Nanobody variants against a RelE/ParE family toxin

The target was a type II toxin-antitoxin system RelE/ParE family toxin.

Target sequence: MFDVITHPDALLELKQLPDELRGRMFRLIERLRMDGNQLKMPHSKVIGGGLFELRIGDKNIARTLYAFEIDQRIYLLHAFVKKTQKTPTGTIEIARKRLKEMNK

Starting nanobody, numbered sequentially along the chain: EVQLQESGGGLVQAGGSLRLSCAASGSSFSLLDIGWYRQAPGKQREVVAVIYSNGNTFYVDSVKGRFTISRDNAKNTVYLQMNSLKPEDTAVYYCNVNTFRRGYYEEWGKGTLVTVSS

Here is the predicted structure of the unmutated complex.
């Protein structure tokens, strides 16, 4: 079982997800805590540079960017809804900045 | 269910120190992430510091080096030691607990006022 460490801004973003997506994302986070690095597609996608993405929904939907640390820690870094055409600019940059803030 | 009670707020001069306490009731205290948040008049509530169940900490940049969060699992209490206080630290300080174990769970305390005079 992994320790989940949620950046405070990511916690706020998770809490602000629309209700159905929020419930599904919280259940997927609980699964991530149990499965850790064994969680694979379609539920987790490798982003690169140490980042991974939890994914909910077959259409478009909520994502949470996260990273693993060596001692079985999972940092939750940025949650967002991927809407139709415009991908939020800089989601990876936000997550990397927040990871840096937590790794002191 | 967890109930939280903050204490230790008060009036202090700039440069001074205060220690806030958050006493938690209920079981499983050692499994909780616990944080201090503050809200100044006319502003949104903001994070100050978090201590996670594994002992890791987070501080907002404006308090790093001045504030220290700690926990005593035997006493079910989290502390915020606030040193080198500034007038801009004036706010109501709230204790918060949260966890993703078995879904999401969160509780807030009622708050304790800290006033820092110049």
């Amino acid at each position: 079982m992994f320790d989940v460490i949620t950046h405070p801004d990511a916690l706020l973003e998770l809490k602000q997800l629309p209700d159905e997506l929020r419930g599904r994302m919280f259940r997927l986070i609980e699964r991530l805590r149990m499965d850790g690095n064994q969680l694979k597609m379609p539920h987790s996608k490798v982003i690169g540079g140490g980042l991974f993405e939890l994914r909910i929904g077959d259409k478009n939907i909520a994502r949470t960017l996260y990273a693993f640390e060596i001692d079985q820690r999972i940092y939750l870094l940025h949650a967002f809804v991927k809407k139709t055409q415009k991908t939020p600019t800089g989601t990876i940059e936000i997550a990397r900045k927040r990871l840096k803030e937590m790794n002191k | 269910e967890v109930q939280l009670q903050e204490s230790g707020g008060g009036l202090v001069q700039a440069g001074g120190s205060l220690r806030l306490s958050c006493a938690a009731s209920g079981s499983s205290f050692s499994l909780l992430d616990i944080g201090w948040y503050r809200q100044a008049p006319g502003k949104q509530r903001e994070v100050v510091a978090v201590i996670y169940s594994n002992g890791n900490t987070f501080y907002v940049d404006s308090v790093k080096g001045r504030f220290t969060i700690s926990r005593d699992n035997a006493k079910n209490t989290v502390y915020l030691q606030m040193n080198s206080l500034k007038p801009e630290d004036t706010a109501v300080y709230y204790c918060n607990v949260n966890t993703f174990r078995r879904g999401y769970y969160e509780e807030w305390g009622k708050g304790t006022l800290v006033t820092v005079s110049s």

All structures and effects on binding reported here were computed, and none was measured in an experiment.

Mutant 1. F100R was set against the starting design, the first baseline, and its predicted binding was far inferior. In CDR3, F100 had rested against the target's L11, F26 and I29, whereas the arginine variant could not be placed reliably. A charged group was probably a poor fit for this hydrophobic patch.

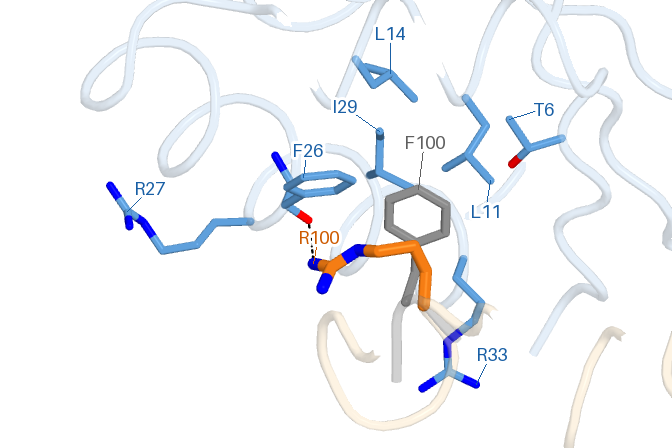
F100R near target L11, F26 and I29, with the old side chain in gray, the new one in orange and target residues in blue. Here and below, any dashes link polar atoms that lie close in one sampled model; a bond that most other predictions lack is treated as absent in the text.

Mutant 2. Y52V read as a probable loss in predicted affinity. This CDR2 tyrosine had lain against target I5 and M102 and hydrogen-bonded to the backbone of T6. Valine, short and unable to make that bond, kept only I5. New contacts from the binder's V50, N54 and F58 apparently did not compensate.

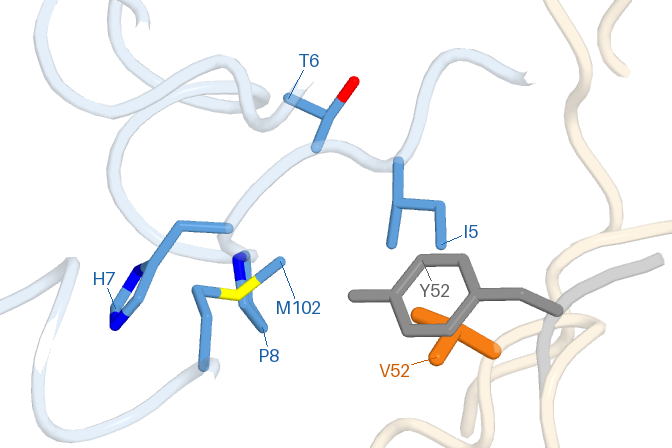
Y52V beside target I5, T6 and M102.

Mutant 3. The binder with Y52M was expected to bind less avidly than the baseline. Methionine reached both I5 and M102 on the target but lacked the hydrogen bond to the T6 backbone. Hydrophobic reach alone therefore seemed insufficient, suggesting a role for the tyrosine's hydroxyl, its ring or both.

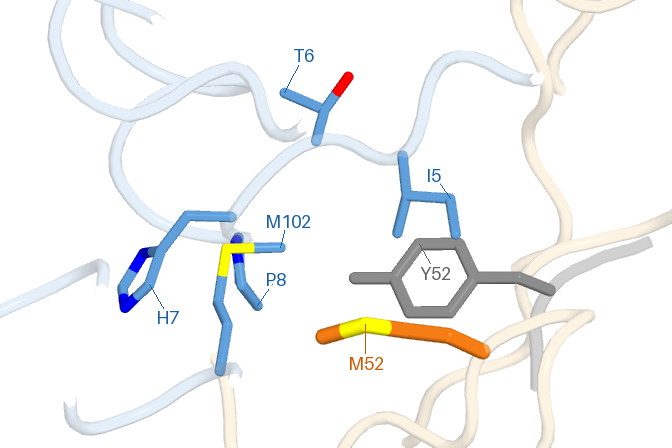
Y52M with target I5, T6 and M102.

Mutant 4. Put simply, R101P made the binder stick more tightly in the model, and it became the baseline. The CDR3 arginine had pressed against target R33, putting like charges together. Proline removed that pairing and contacted target V4, while the binder's Y52 and F100 settled against T6. Relief of repulsion was a plausible cause, and proline may also have stiffened the loop.

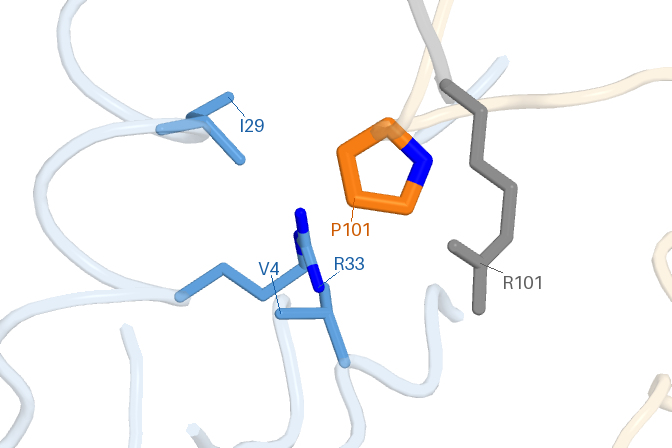
R101P near target V4, I29 and R33, with the two designs superposed.

Mutant 5. N56I, N98Y and R102E together gave predicted binding superior to the baseline, and all three were carried forward. In CDR2, N56 had only grazed target R73 and Y75, whereas isoleucine sat against I5 and R73. In CDR3, tyrosine at 98 turned a marginal contact with target L11 into a steady one. Glutamate at 102 replaced repulsion from target R33 with a salt bridge, though it lay near the like-charged E30. Each swap made chemical sense, but their shares could not be separated.

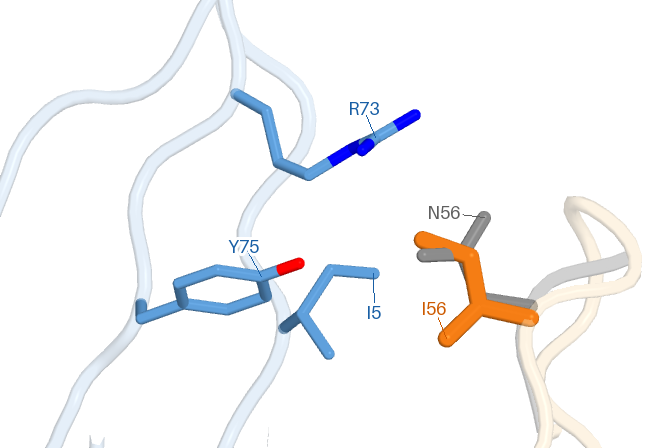
N56I among target I5, R73 and Y75.

Mutant 6. Y105I came out as a large loss in predicted affinity. This CDR3 tyrosine had no lasting contact with the target, yet the isoleucine variant yielded no dependable complex. The contacts did not explain this, though the tyrosine may have supported the loop's shape.

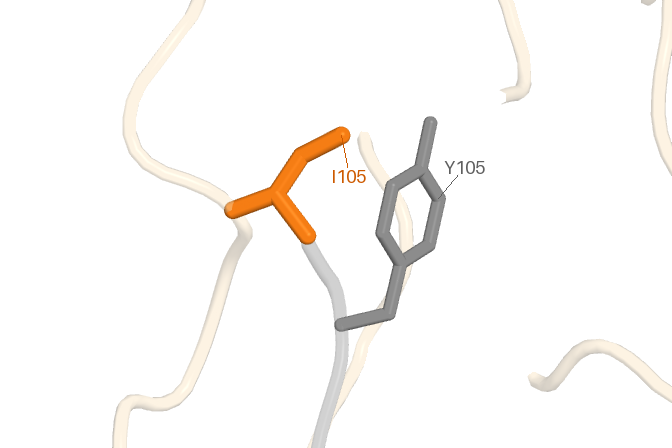
Y105I laid onto the earlier design's pose, with no target residue close enough to draw.

Mutant 7. With I56F, F58Y and F100L, the binder was expected to bind much less avidly. F56 kept target I5 and traded R73 for Y75 and M102, while Y58 retained the phenylalanine's contacts with H7, P8 and M102. L100 held target L11 and F26 but lost L14 and I29, and the neighboring P101 came away from V4 and I29. Thinner packing around CDR3 was a possible cause, though no swap was isolated here.

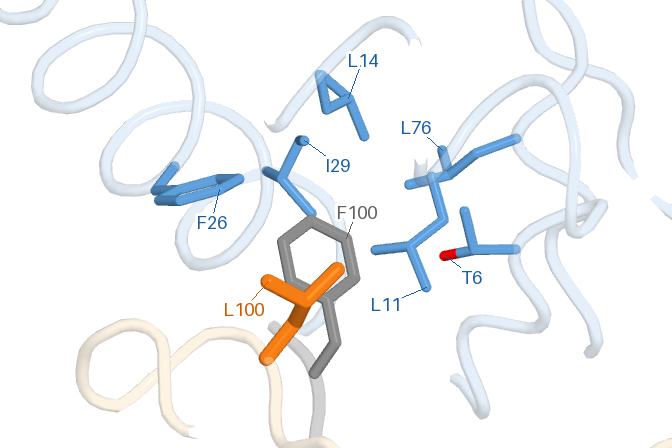
F100L with target L11, L14, F26 and I29.

Mutant 8. D33N, T99M and G103L made the modelled binder stick more tightly, and this mutant became the baseline. None of these positions, 33 in CDR1 and the others in CDR3, steadily touched the target before or after. The binder's E102 no longer sat near target E30, which may have eased repulsion. Any benefit was presumably indirect and could not be assigned to one swap.

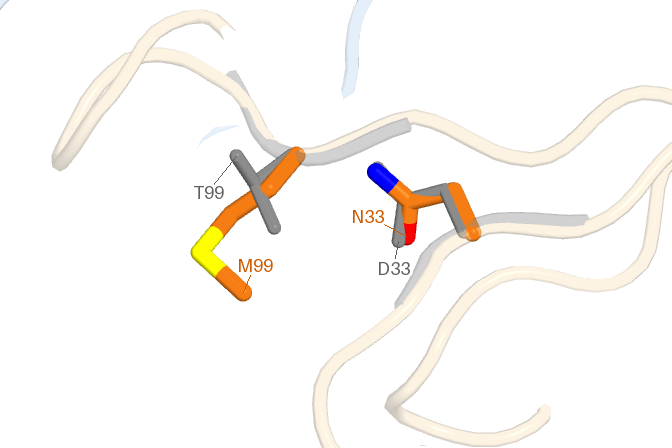
D33N and T99M, with no target residue near enough to show.

Mutant 9. Compared with the new baseline, F100W had inferior predicted binding. Tryptophan kept target I29, reached L76 and hydrogen-bonded to T6, but gave up L14 and F26. The binder's P101 also lost I29. The larger ring seemed to sit differently in the patch, and its hydrogen bond did not make up for that.

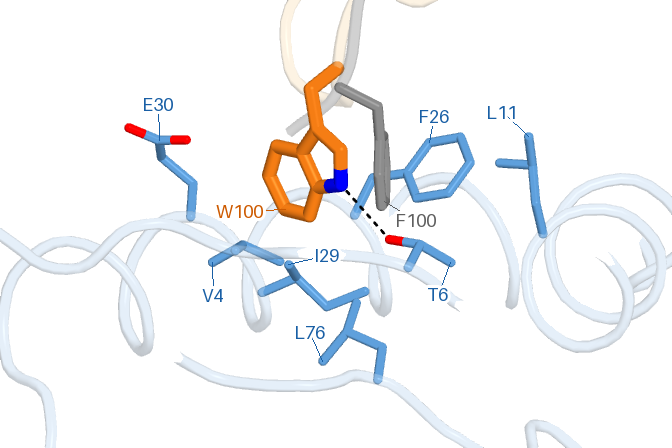
F100W amid target T6, F26, I29 and L76.

Mutant 10. The reading on M99T, P101Y and E102R was a probable drop in computed affinity. Position 99 stayed clear of the target. P101 had nestled against target V4, I29 and R33, but tyrosine only brushed R33. Arginine at 102 lost the glutamate's contact with R33 and scarcely reached E30, while the binder's F100 left target L14. The CDR3 tip appeared to have loosened, although the swaps were not tested separately.

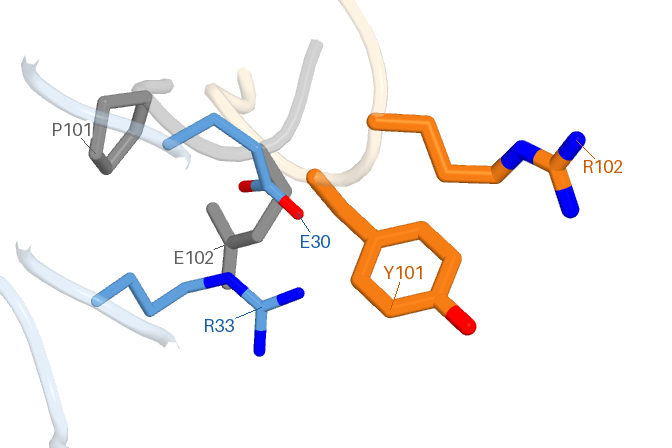
P101Y and E102R near target E30 and R33, with the two designs superposed.

Mutant 11. The binder carrying N54P, F58L and Y98W was predicted to bind far less avidly. Proline at 54 in CDR2 exchanged a hydrogen bond to target D3 for contact with I5. L58 kept target H7, P8 and M102, and W98 kept L11. The framework's D61 lost its salt bridge to target K104. The missing polar contacts or a proline-distorted loop might have been responsible.

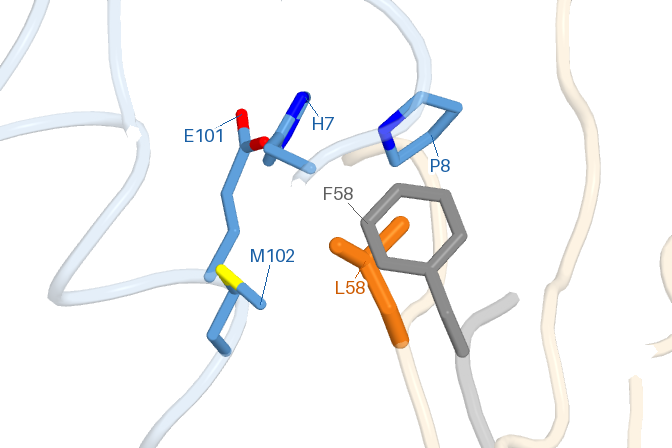
F58L beside target H7, P8 and M102.

Mutant 12. In short, F58T made the binder stick far less tightly in the prediction. The CDR2 phenylalanine had covered target H7, P8 and M102, and with threonine no trustworthy binding arrangement emerged. Threonine was probably too small and polar to fill that space.

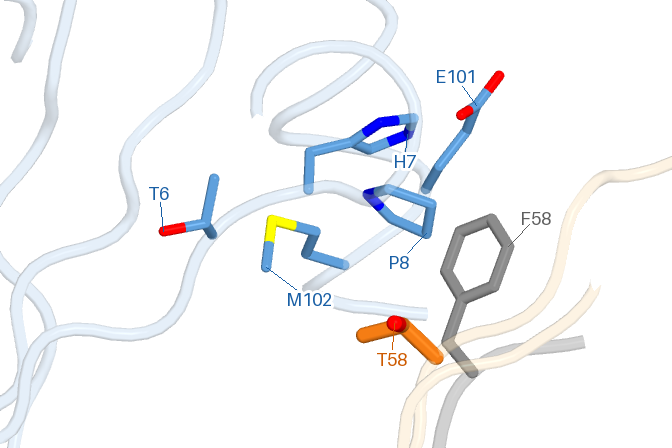
F58T near target H7, P8 and M102.

Mutant 13. Y98E, F100G and E102G were weighed together against the baseline, and predicted binding was far poorer. E98 stayed on target L11 and hydrogen-bonded to T6, but G100 lost the phenylalanine's hold on L14, F26 and I29, and G102 left R33. The binder shifted on the target, with its P101 losing I29 and R33 and its Y104 losing F26. The glycines likely both emptied the patch and slackened the loop.

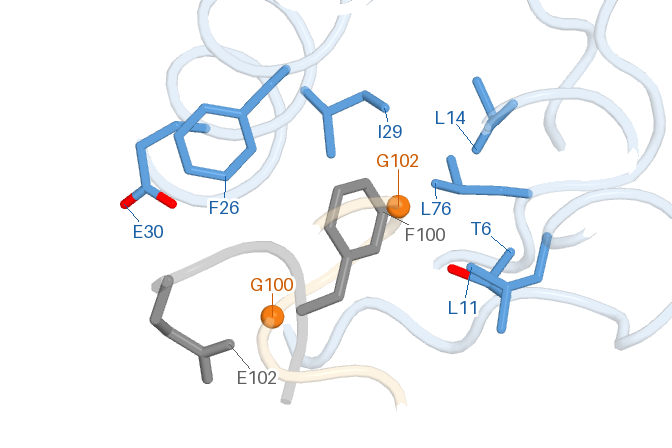
F100G and E102G with target L14, F26, I29 and E30.

Mutant 14. F100L on its own looked like a loss in predicted affinity. Leucine kept target F26 but not L14 or I29, and the binder's P101 lost V4. The D61 salt bridge to target K104 also disappeared. Leucine seemed unable to span the patch, so it may have contributed to the decline in mutant 7.

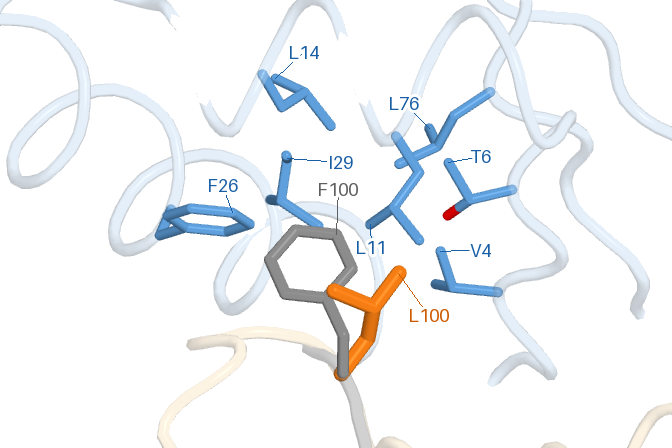
F100L near target V4, L14, F26 and I29.

Mutant 15. The F100M binder was expected to bind less avidly than the baseline. Methionine merely skimmed target T6, L11 and L76 in place of the ring's contacts with L14, F26 and I29. The binder's P101 again left V4. With leucine and tryptophan also predicted to be weaker, the patch appeared to favor phenylalanine's shape over hydrophobicity alone.

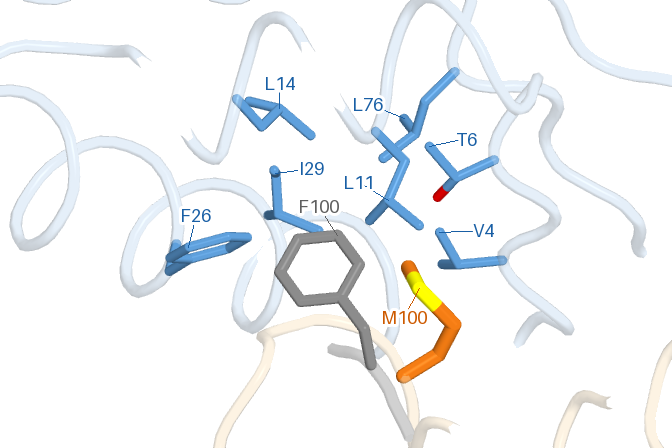
F100M with target T6, L11, F26 and L76.

Mutant 16. Y52V, now made in the current baseline, left the modelled binder sticking far less tightly. Tyrosine had contacted target I5, T6 and M102 and hydrogen-bonded to the T6 backbone, while the valine variant found no credible placement. The predicted penalty was larger than in mutant 2, so the intervening swaps had evidently not made the tyrosine dispensable.

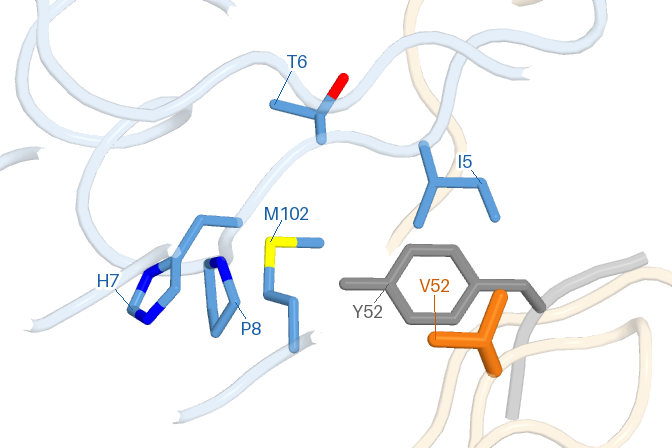
Y52V near target I5, T6, H7 and M102.

Mutant 17. F58L alone gave predicted binding about equal to the baseline, and it was not carried forward. Leucine kept target H7, P8 and M102 and added E101. The binder's Y37 and V50 met P8, and its T57 formed a backbone hydrogen bond with target N103, while Y52 lost M102 and the D61 salt bridge broke. A sizeable nonpolar side chain thus seemed sufficient at 58. The decline in mutant 11 probably came from its other swaps or their combination.

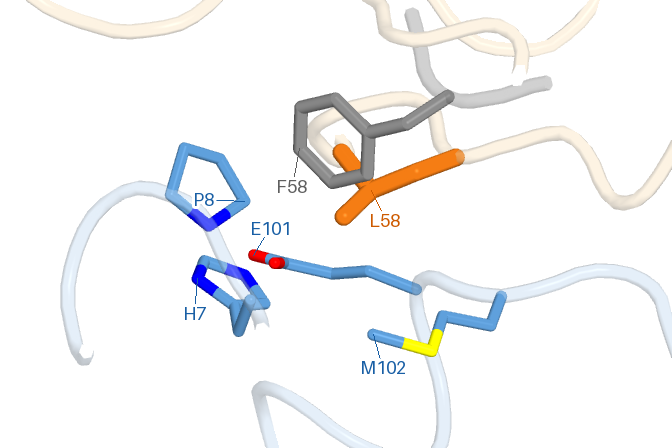
F58L among target H7, P8, E101 and M102.

Mutant 18. V50P, Y98I and E106D amounted to a steep fall in predicted affinity. The binder's V50 had lightly touched target P8, Y98 had leaned on L11, and E106 had formed a salt bridge with K15. The mutant could not be positioned with any certainty. Proline may have disrupted the strand at the start of CDR2, or the shorter side chains may have fallen short of their partners.

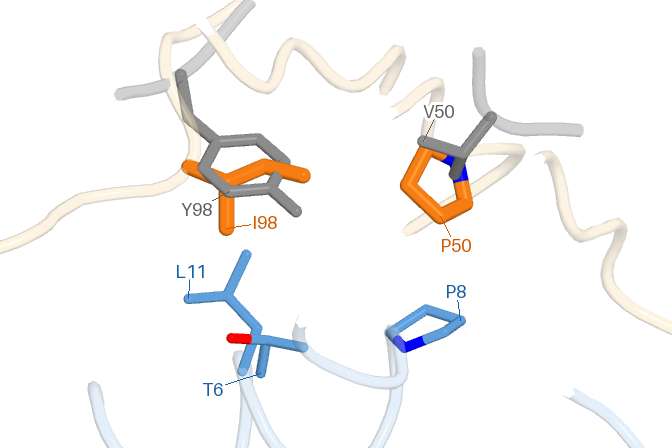
Y98I and V50P near target T6, P8 and L11.

Mutant 19. With V50I, N54R and F100L, the binder was expected to bind less avidly. I50 made firmer contact with target P8, and R54 lay against D3 without the asparagine's hydrogen bond. L100 again kept only target F26, while the binder's P101 lost V4 and its E102 lost R33. The result resembled F100L alone, so the other swaps offered no evident rescue.

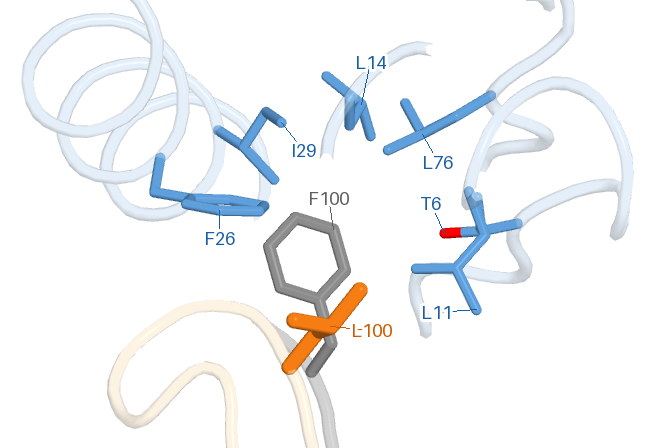
F100L alongside target L14, F26 and I29.

The best design overall was mutant 8, which carried D33N, N56I, N98Y, T99M, R101P, R102E and G103L. Its interface was modelled with confidence, and it was predicted to bind far better than the starting nanobody.

Final sequence: EVQLQESGGGLVQAGGSLRLSCAASGSSFSLLNIGWYRQAPGKQREVVAVIYSNGITFYVDSVKGRFTISRDNAKNTVYLQMNSLKPEDTAVYYCNVYMFPELYYEEWGKGTLVTVSS

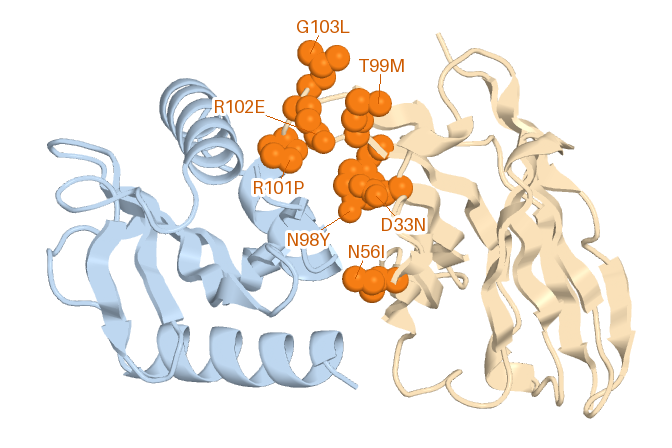
The whole final complex, with the target pale blue, the binder pale orange and side chains that differ from the start as orange spheres.

The predictions favored an interface resting on binder positions 52, 58 and 100. Position 100 preferred phenylalanine against target L14, F26 and I29, over larger, smaller, more flexible or charged replacements. Position 52 preferred tyrosine, which covered target I5 and M102 and hydrogen-bonded to the T6 backbone. Position 58 needed a substantial hydrophobic side chain over target H7, P8 and M102, with phenylalanine or leucine both serving.

Around this core, the models favored proline at binder position 101, next to target V4, I29 and R33. Isoleucine at 56, tyrosine at 98 and glutamate at 102 were supported only as a group, as were N33, M99 and L103. The best design also paired its N54, D61 and E106 with target D3, K104 and K15, respectively, though none of these was tested alone. The predictions argued against positive charge facing target R33, small side chains at the core positions, and assuming that a residue away from the target, such as the binder's Y105, could be swapped freely.